# Fitting a nanobody to protocadherin-15

An asparagine sits on a loop in a cadherin domain of human protocadherin-15, offering hydrogen bonds from both its side chain and its backbone. The starting nanobody (VHH) met it with CDR3, the third of its binding loops.

Target sequence: QEEYRPPPVSELATKGTMVGVISAAAINQSIVYSIVSGNEEDTFGINNITGVIYVNGPLDYETRTSYVLRVQADSLEVVLANLRVPSKSNTAKVYIEIQDENNHPPVF

Starting nanobody: QVQLQESGGGLEQPGGSLRLSCATSGVTQDEAFNGWYRQAPGKQRELVATFPGEPDATYADFVEGRFTISRDNAKNTVYLQMNGLRPEDTAVYYCHALPNSPSNSPPTLYWGQGTQVTVSS

Here is the predicted structure of the unmutated complex.
Amino acid sequence: QEEYRPPPVSELATKGTMVGVISAAAINQSIVYSIVSGNEEDTFGINNITGVIYVNGPLDYETRTSYVLRVQADSLEVVLANLRVPSKSNTAKVYIEIQDENNHPPVF
Amino acid sequence: QVQLQESGGGLEQPGGSLRLSCATSGVTQDEAFNGWYRQAPGKQRELVATFPGEPDATYADFVEGRFTISRDNAKNTVYLQMNGLRPEDTAVYYCHALPNSPSNSPPTLYWGQGTQVTVSS
């Protein structure tokens, strides 16, 4: 799967809140997941074993409403041999939308 | 800072056993890939075992069921139980860890200093 579009994430979400899950497969190999771009402020994290993406830093709708992360999946053997090379076949885009939680006051 | 320290190496006879330990510190995450490499003089490093794997761990073919990797998360320690030792198992054994990394970088691979295992002929 080359693109992931999880449900919007509330700007009030706390650190550790699950955003989505990335999955890749390799025969008889463990997969290492990593975020390789789009996450310059470490706003999100990924569990390198399970592929779960989670909130890792503060969210603020007025500062930034969306993110496009690139996530890479490598076999553990490639990682341990230090042979990782990004390509379209081993990367995916994750489109994250931030949900505005600040309602405007009622208008009379 | 992640730090890894191996212990438990030594001199053993063929058919004997050793248990290697890898104490980890500086890890703030509960999950990581862990494993052991070995390197004999004049040879390249070779993977011995990794955890987690399928179903519990993954071993190189030369292990032939003789070694078992395990992890005690409460003690932050990874073990390699080595049974049925052979002279060709003589090498420096290094533990490694690939802890979860929340940042924009790929996870960093950490290595220990190594512990010598010598199996007399």

That asparagine was the target's Asn48. The site also included the greasy Val32 and Ile49, and a helix bearing Leu76, Val79 and Leu80. Numbering runs sequentially along each chain, without an antibody scheme.

All structures and outcomes here came from computed predictions of the interface, with nothing measured. Each design made replacements in the best binder so far, called the reference, and was compared with it.

## T58N and N100Q

The binder bearing T58N and N100Q was predicted to engage the target more tightly than the starting nanobody, and became the reference. In CDR3, the longer Gln100 kept asparagine's contact with target Asn47 and its hydrogen bond to the Asn48 backbone, and also rested against Asn48. In CDR2, Asn58 grazed target Ser30, where threonine had no consistent partner. Glutamine's reach may have helped, but neither replacement was tested alone.

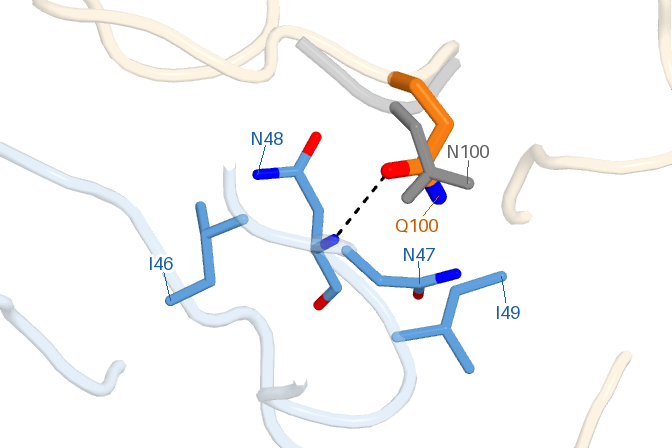
N100Q, with the old side chain gray, the new one orange, and target Ile46, Asn47, Asn48 and Ile49 blue. Here and below, any dashes link polar atoms that lie close in one sampled model; the discussion ignores those that don't recur across predictions.

## F33I and N104S

In the F33I and N104S variant, predicted recognition of the target was far poorer. CDR1's Phe33 had nestled against target Ser30, Val32, Ile49 and Leu76, while CDR3's Asn104 touched target Asn39. The variant could not be placed reliably, so the missing aromatic ring was only a suspect.

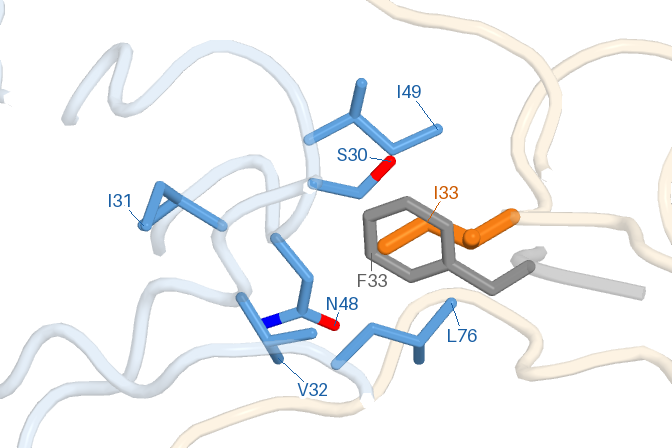
F33I beside target Ser30, Val32, Ile49 and Leu76.

## F33W and Q100E

F33W and Q100E rendered the binder far less potent in predicted binding, with no trustworthy arrangement on the target. Tryptophan may have been too large for phenylalanine's space, or glutamate's charge may have been unwelcome against target Asn47 and Asn48.

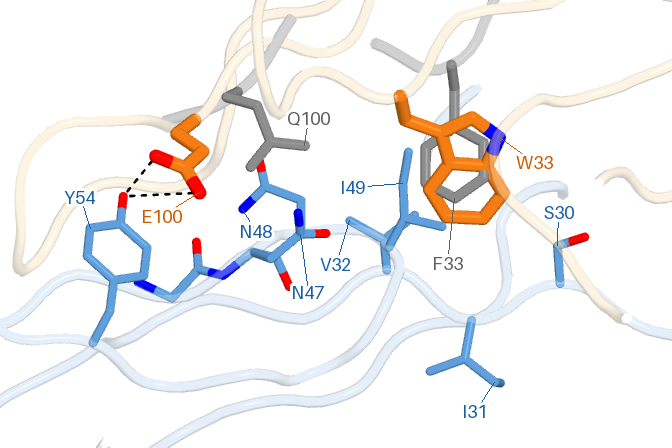
F33W and Q100E near target Val32, Asn47, Asn48 and Ile49.

## F33Y and P106D

Predicted binding improved with F33Y and P106D, and both were carried forward. The binder's Tyr33 kept the old ring's contacts, reached target Ile31 and hydrogen-bonded to its backbone, a plausible benefit of the added hydroxyl. In CDR3, Asp106 gave up proline's contact with target Arg84 and found no lasting substitute. Binder Gln100 gained hydrogen bonds to target Asn47 and Asn48, although binder Ser101 and Ser103 lost bonds.

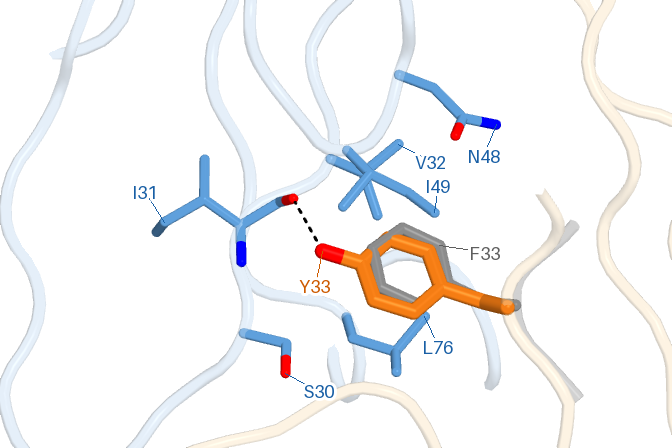
F33Y among target Ser30, Ile31, Val32, Ile49 and Leu76.

## P55G and L98V

The binder was next modified through P55G and L98V, and its predicted affinity fell steeply. CDR2's Pro55 had no regular target partner, while CDR3's Leu98 leaned on target Val32. No dependable complex emerged. Valine may have fallen short of Val32, or glycine may have loosened CDR2.

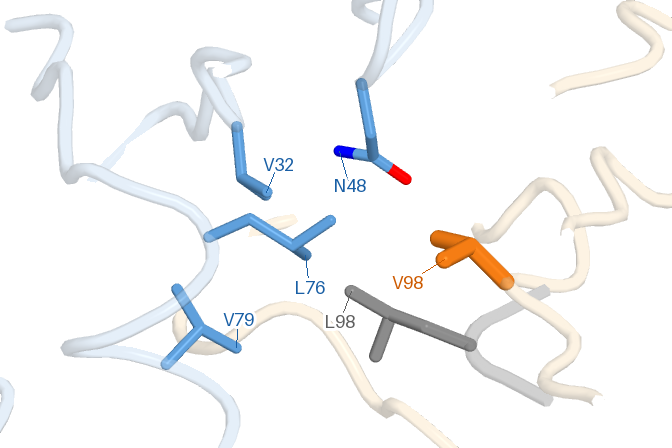
L98V near target Val32, Leu76 and Val79.

## P52F and N104G

Once P52F and N104G were made, the binder was expected to grip far more loosely than the reference. In CDR2, Phe52 still touched target Ile49 but lost proline's backbone hydrogen bond to target Ser30. Binder Asn104 had lain against target Ser34 and Asn48 and bonded to the Ile46 backbone; glycine instead used its own backbone to bond with target Ile35 and Asn48. Binder Asn58 also lost a bond to Ser30, suggesting that the bulky ring disturbed CDR2.

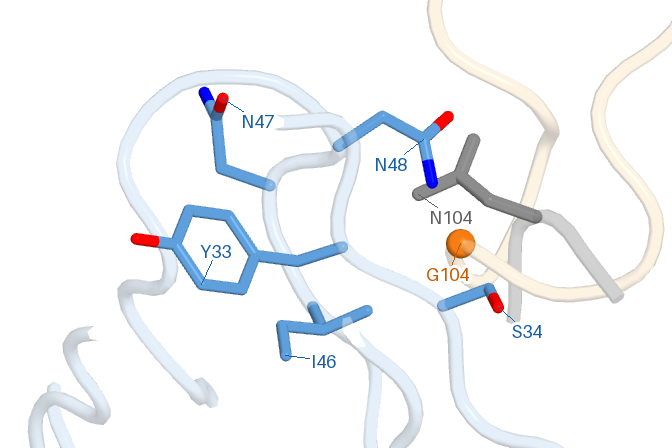
N104G beside target Ser34, Ile46 and Asn48.

## L98S and N104Q

The binder bearing L98S and N104Q was predicted to engage far less tightly than the reference, and its placement was uncertain. Small, polar serine probably made a poor substitute for leucine against target Val32, while glutamine may have overshot asparagine's contacts.

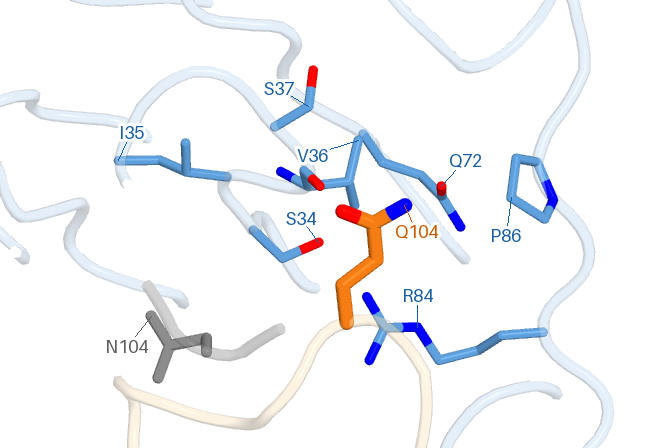
N104Q, overlaid on the reference's pose, near target Ser34, Ile35 and Arg84.

## H96V and Q100L

In the H96V and Q100L variant, computed recognition was much poorer. CDR3's His96 had rested on target Leu80, and binder Gln100 had hydrogen-bonded to target Asn47 and Asn48. Leucine's side chain cannot make such bonds, a likely cost, though no reliable structure was available to confirm it.

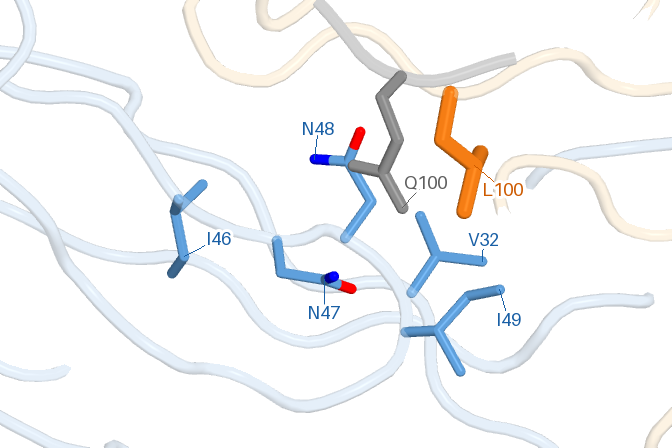
Q100L beside target Asn47, Asn48 and Ile49.

## P102L and N104G

Predicted binding worsened sharply with P102L and N104G. CDR3's Pro102 had sat against target Asp42 and Asn56, its backbone bonded to that of target Ile46. The new contacts were unresolved, but removing a rigid proline while adding a flexible glycine may have cost the loop its shape.

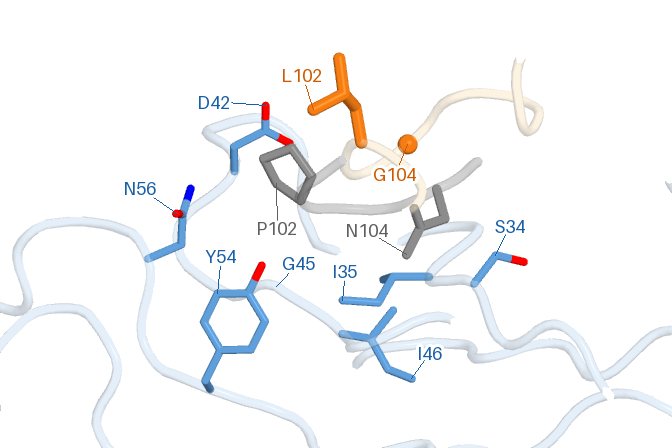
P102L and N104G, overlaid on the reference's pose, near target Ile35, Asp42, Ile46 and Asn56.

## E31W and S103V

E31W and S103V rendered the binder much less potent in modelled binding. CDR1's Glu31 had only brushed target Ile49, whereas CDR3's Ser103 paired backbones with target Ile35 and hydrogen-bonded to Asn39. The lost hydroxyl or tryptophan's bulk could have mattered; the complex was too uncertain to tell.

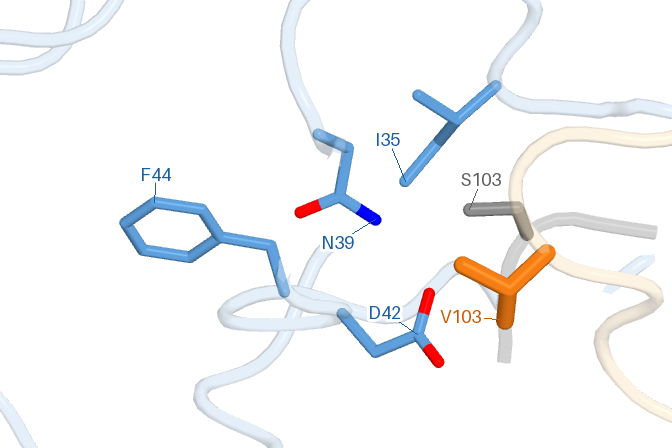
S103V near target Ile35, Asn39, Asp42 and Phe44.

## Y33Q and L109V

Modified through Y33Q and L109V, the binder fell in predicted affinity. Its Gln33 still reached target Ile49 and Leu76 but lost tyrosine's hold on Ser30, Ile31 and Val32, including the hydrogen bond. In CDR3, Val109 touched target Leu80 as leucine had, so the missing ring seemed the likelier cause.

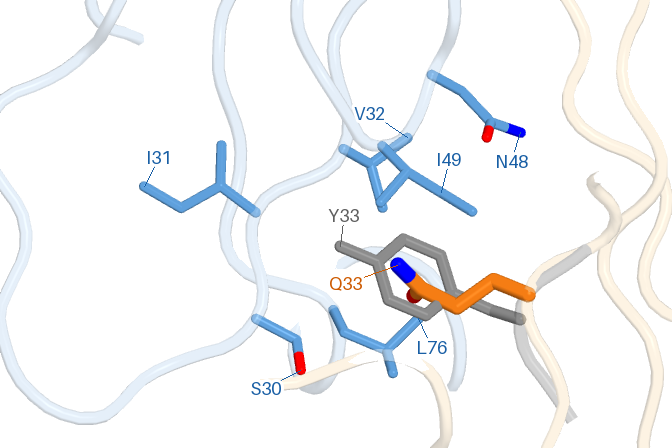
Y33Q among target Ile31, Val32, Ile49 and Leu76.

## P102Y and N104S

Once P102Y and N104S were made, the predicted grip was far looser than the reference's, and no convincing complex formed. Tyrosine may have fitted badly where proline met target Asp42 and Asn56, and serine offered less reach than asparagine toward target Ile46.

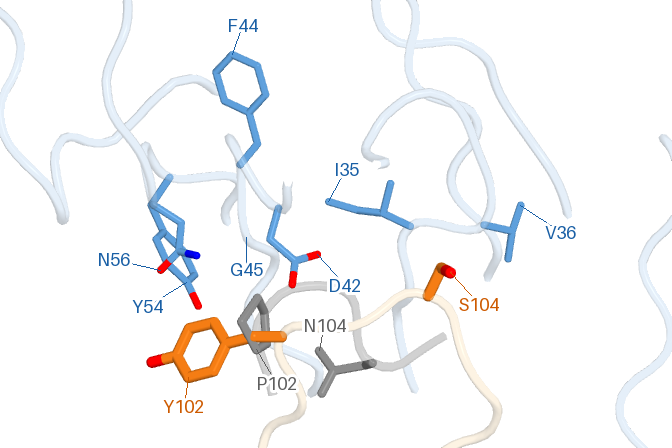
P102Y and N104S, overlaid on the reference's pose, near target Ile35, Asp42, Tyr54 and Asn56.

## L98D and P102S

The binder bearing L98D and P102S was computed to engage much less tightly than the reference. Its position was unclear, but aspartate would bring a charge to the greasy target Val32, and serine would relax proline's constraint on CDR3.

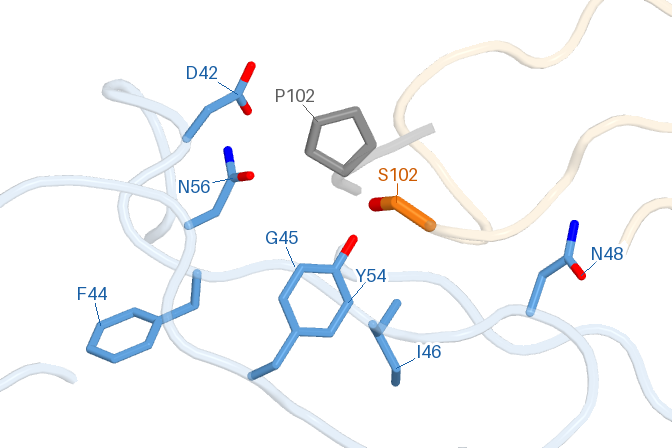
P102S, overlaid on the reference's pose, near target Asp42, Ile46 and Asn56.

## P102Y and L109V

In the P102Y and L109V variant, predicted recognition was far poorer. Binder Tyr102 lay against target Tyr54 and Asn56, giving up proline's Asp42 contact and backbone bond to Ile46. Binder Val109 stayed on target Leu80, but binder Gln100 lost its hydrogen bonds to Asn48. The large ring may have pulled the loop out of alignment.

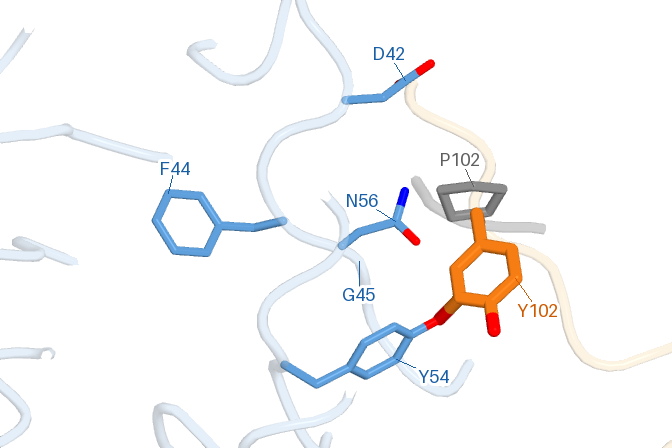
P102Y beside target Asp42, Tyr54 and Asn56.

## N104G and L109V

Predicted binding improved with N104G and L109V, and this design became the reference. Binder Gly104 exchanged asparagine's contacts for backbone hydrogen bonds to target Ile35 and Asn48, and Val109 touched target Val79 as well as Leu80. Binder Gln100 traded a bond to target Asn47 for one to the Ile46 backbone, while binder Ser101 gained bonds to Asn48.

Glycine may have let the loop settle closer. Yet each replacement had appeared in poorer designs with other partners, and neither could take the credit alone.

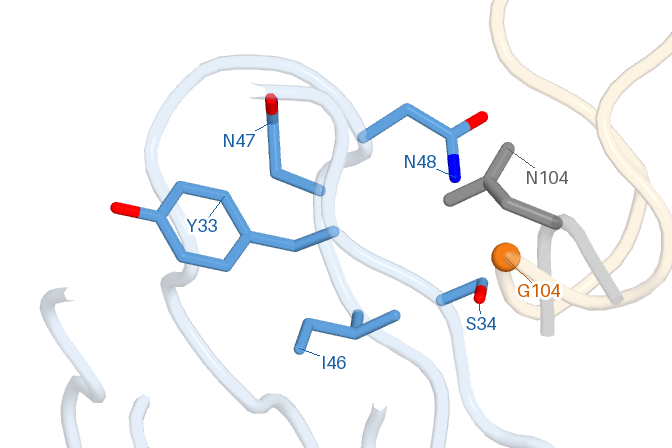
N104G near target Ser34, Ile46, Asn47 and Asn48.

## L98F and S101I

L98F and S101I rendered the binder far less potent in predicted binding, leaving its orientation in doubt. Phenylalanine may have crowded target Val32 and Val79, where leucine had fitted. In CDR3, Ile101 also lacked the hydroxyl that serine had offered to target Asn48.

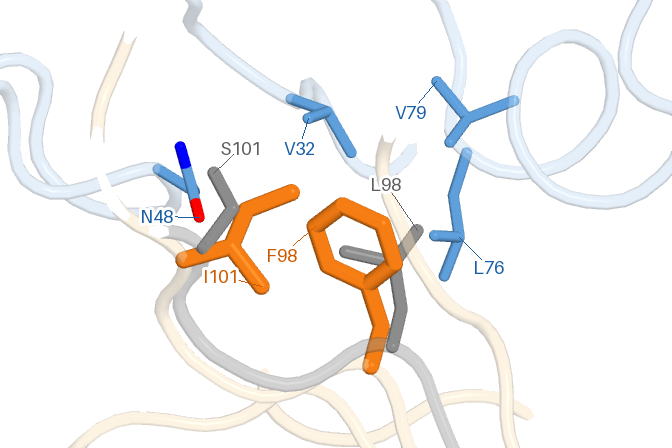
L98F and S101I near target Val32, Asn48 and Val79.

## Y33M and V109F

With Y33M and V109F, the binder's computed affinity fell a long way. Its Met33 retained only target Ile49 and Leu76 among tyrosine's partners. Its Phe109 added target Leu76 to valine's contacts, but binder His96 and Leu98 lost touch with the helix, perhaps displaced by the ring.

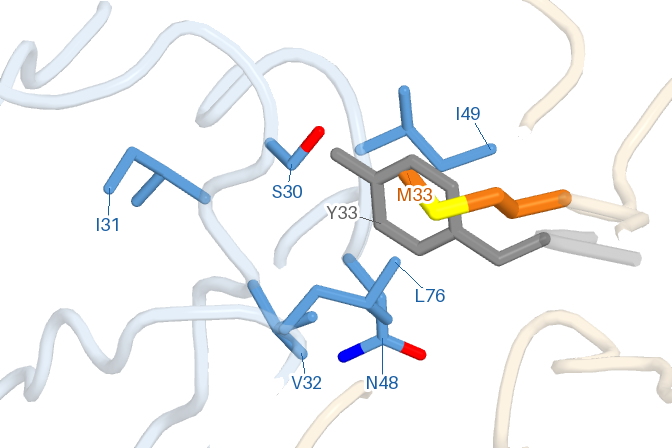
Y33M among target Ile31, Val32, Ile49 and Leu76.

## Y33L and G104N

Once Y33L and G104N were made, the binder was expected to grip much more loosely than the reference. Its Leu33 touched target Ile49 and Leu76 but missed Ser30, Ile31 and Val32. The restored Asn104 bonded to the backbones of target Tyr33 and Ile46, while binder Ser101 lost its bonds to Asn48. A greasy side chain alone seemed insufficient at binder position 33, though both replacements may have contributed.

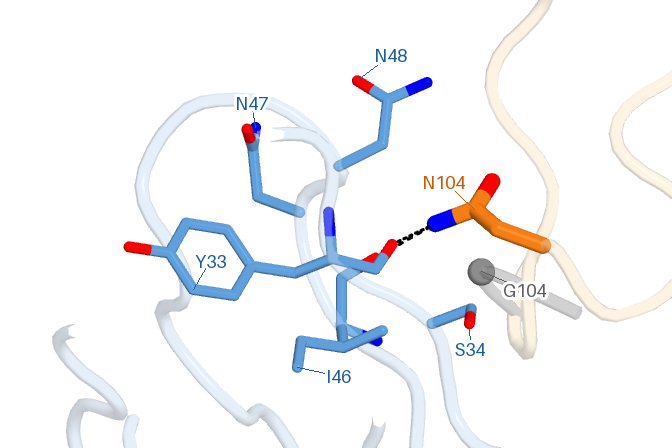
G104N beside target Tyr33, Ser34, Ile46 and Asn48.

## What this target wants

The best design carried F33Y, T58N, N100Q, N104G, P106D and L109V. It was predicted to bind far better than the starting nanobody, with moderate confidence in its modelled interface.

Final sequence: QVQLQESGGGLEQPGGSLRLSCATSGVTQDEAYNGWYRQAPGKQRELVATFPGEPDANYADFVEGRFTISRDNAKNTVYLQMNGLRPEDTAVYYCHALPQSPSGSDPTVYWGQGTQVTVSS

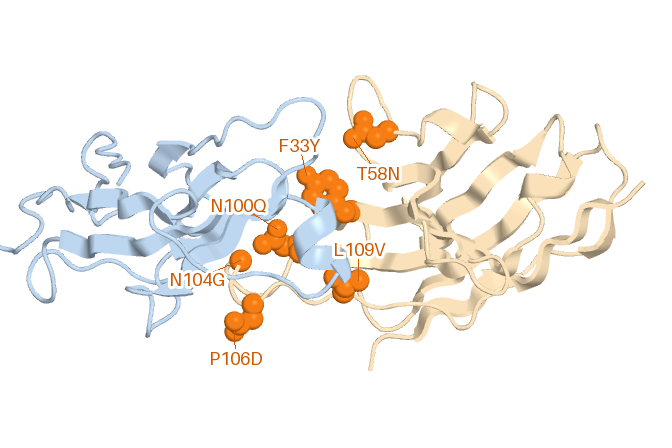
The final complex, with the target pale blue, the binder pale orange and side chains that differ from the start as orange spheres.

Replacements came in pairs, so these preferences are inferences. The predictions favored tyrosine at binder position 33, its ring against target Val32, Ile49 and Leu76 and its hydroxyl on the Ile31 backbone. Against the target helix, they favored modest hydrophobic side chains, Leu98 and Val109, supported by the binder's Tyr37, Thr50 and His96.

Around target Asn48, Ile46 and Ile35, they favored a polar CDR3 rich in backbone hydrogen bonds: neutral Gln100, serines at 101, 103 and 105, Pro102 probably for shape, and Gly104 when accompanied by Val109.

The predictions disfavored designs with a nonaromatic residue or tryptophan at binder position 33, a smaller, charged or aromatic residue at 98, glutamate or leucine at 100, a replaced Pro102, or added hydrophobic bulk at 52, 101, 103 or 109.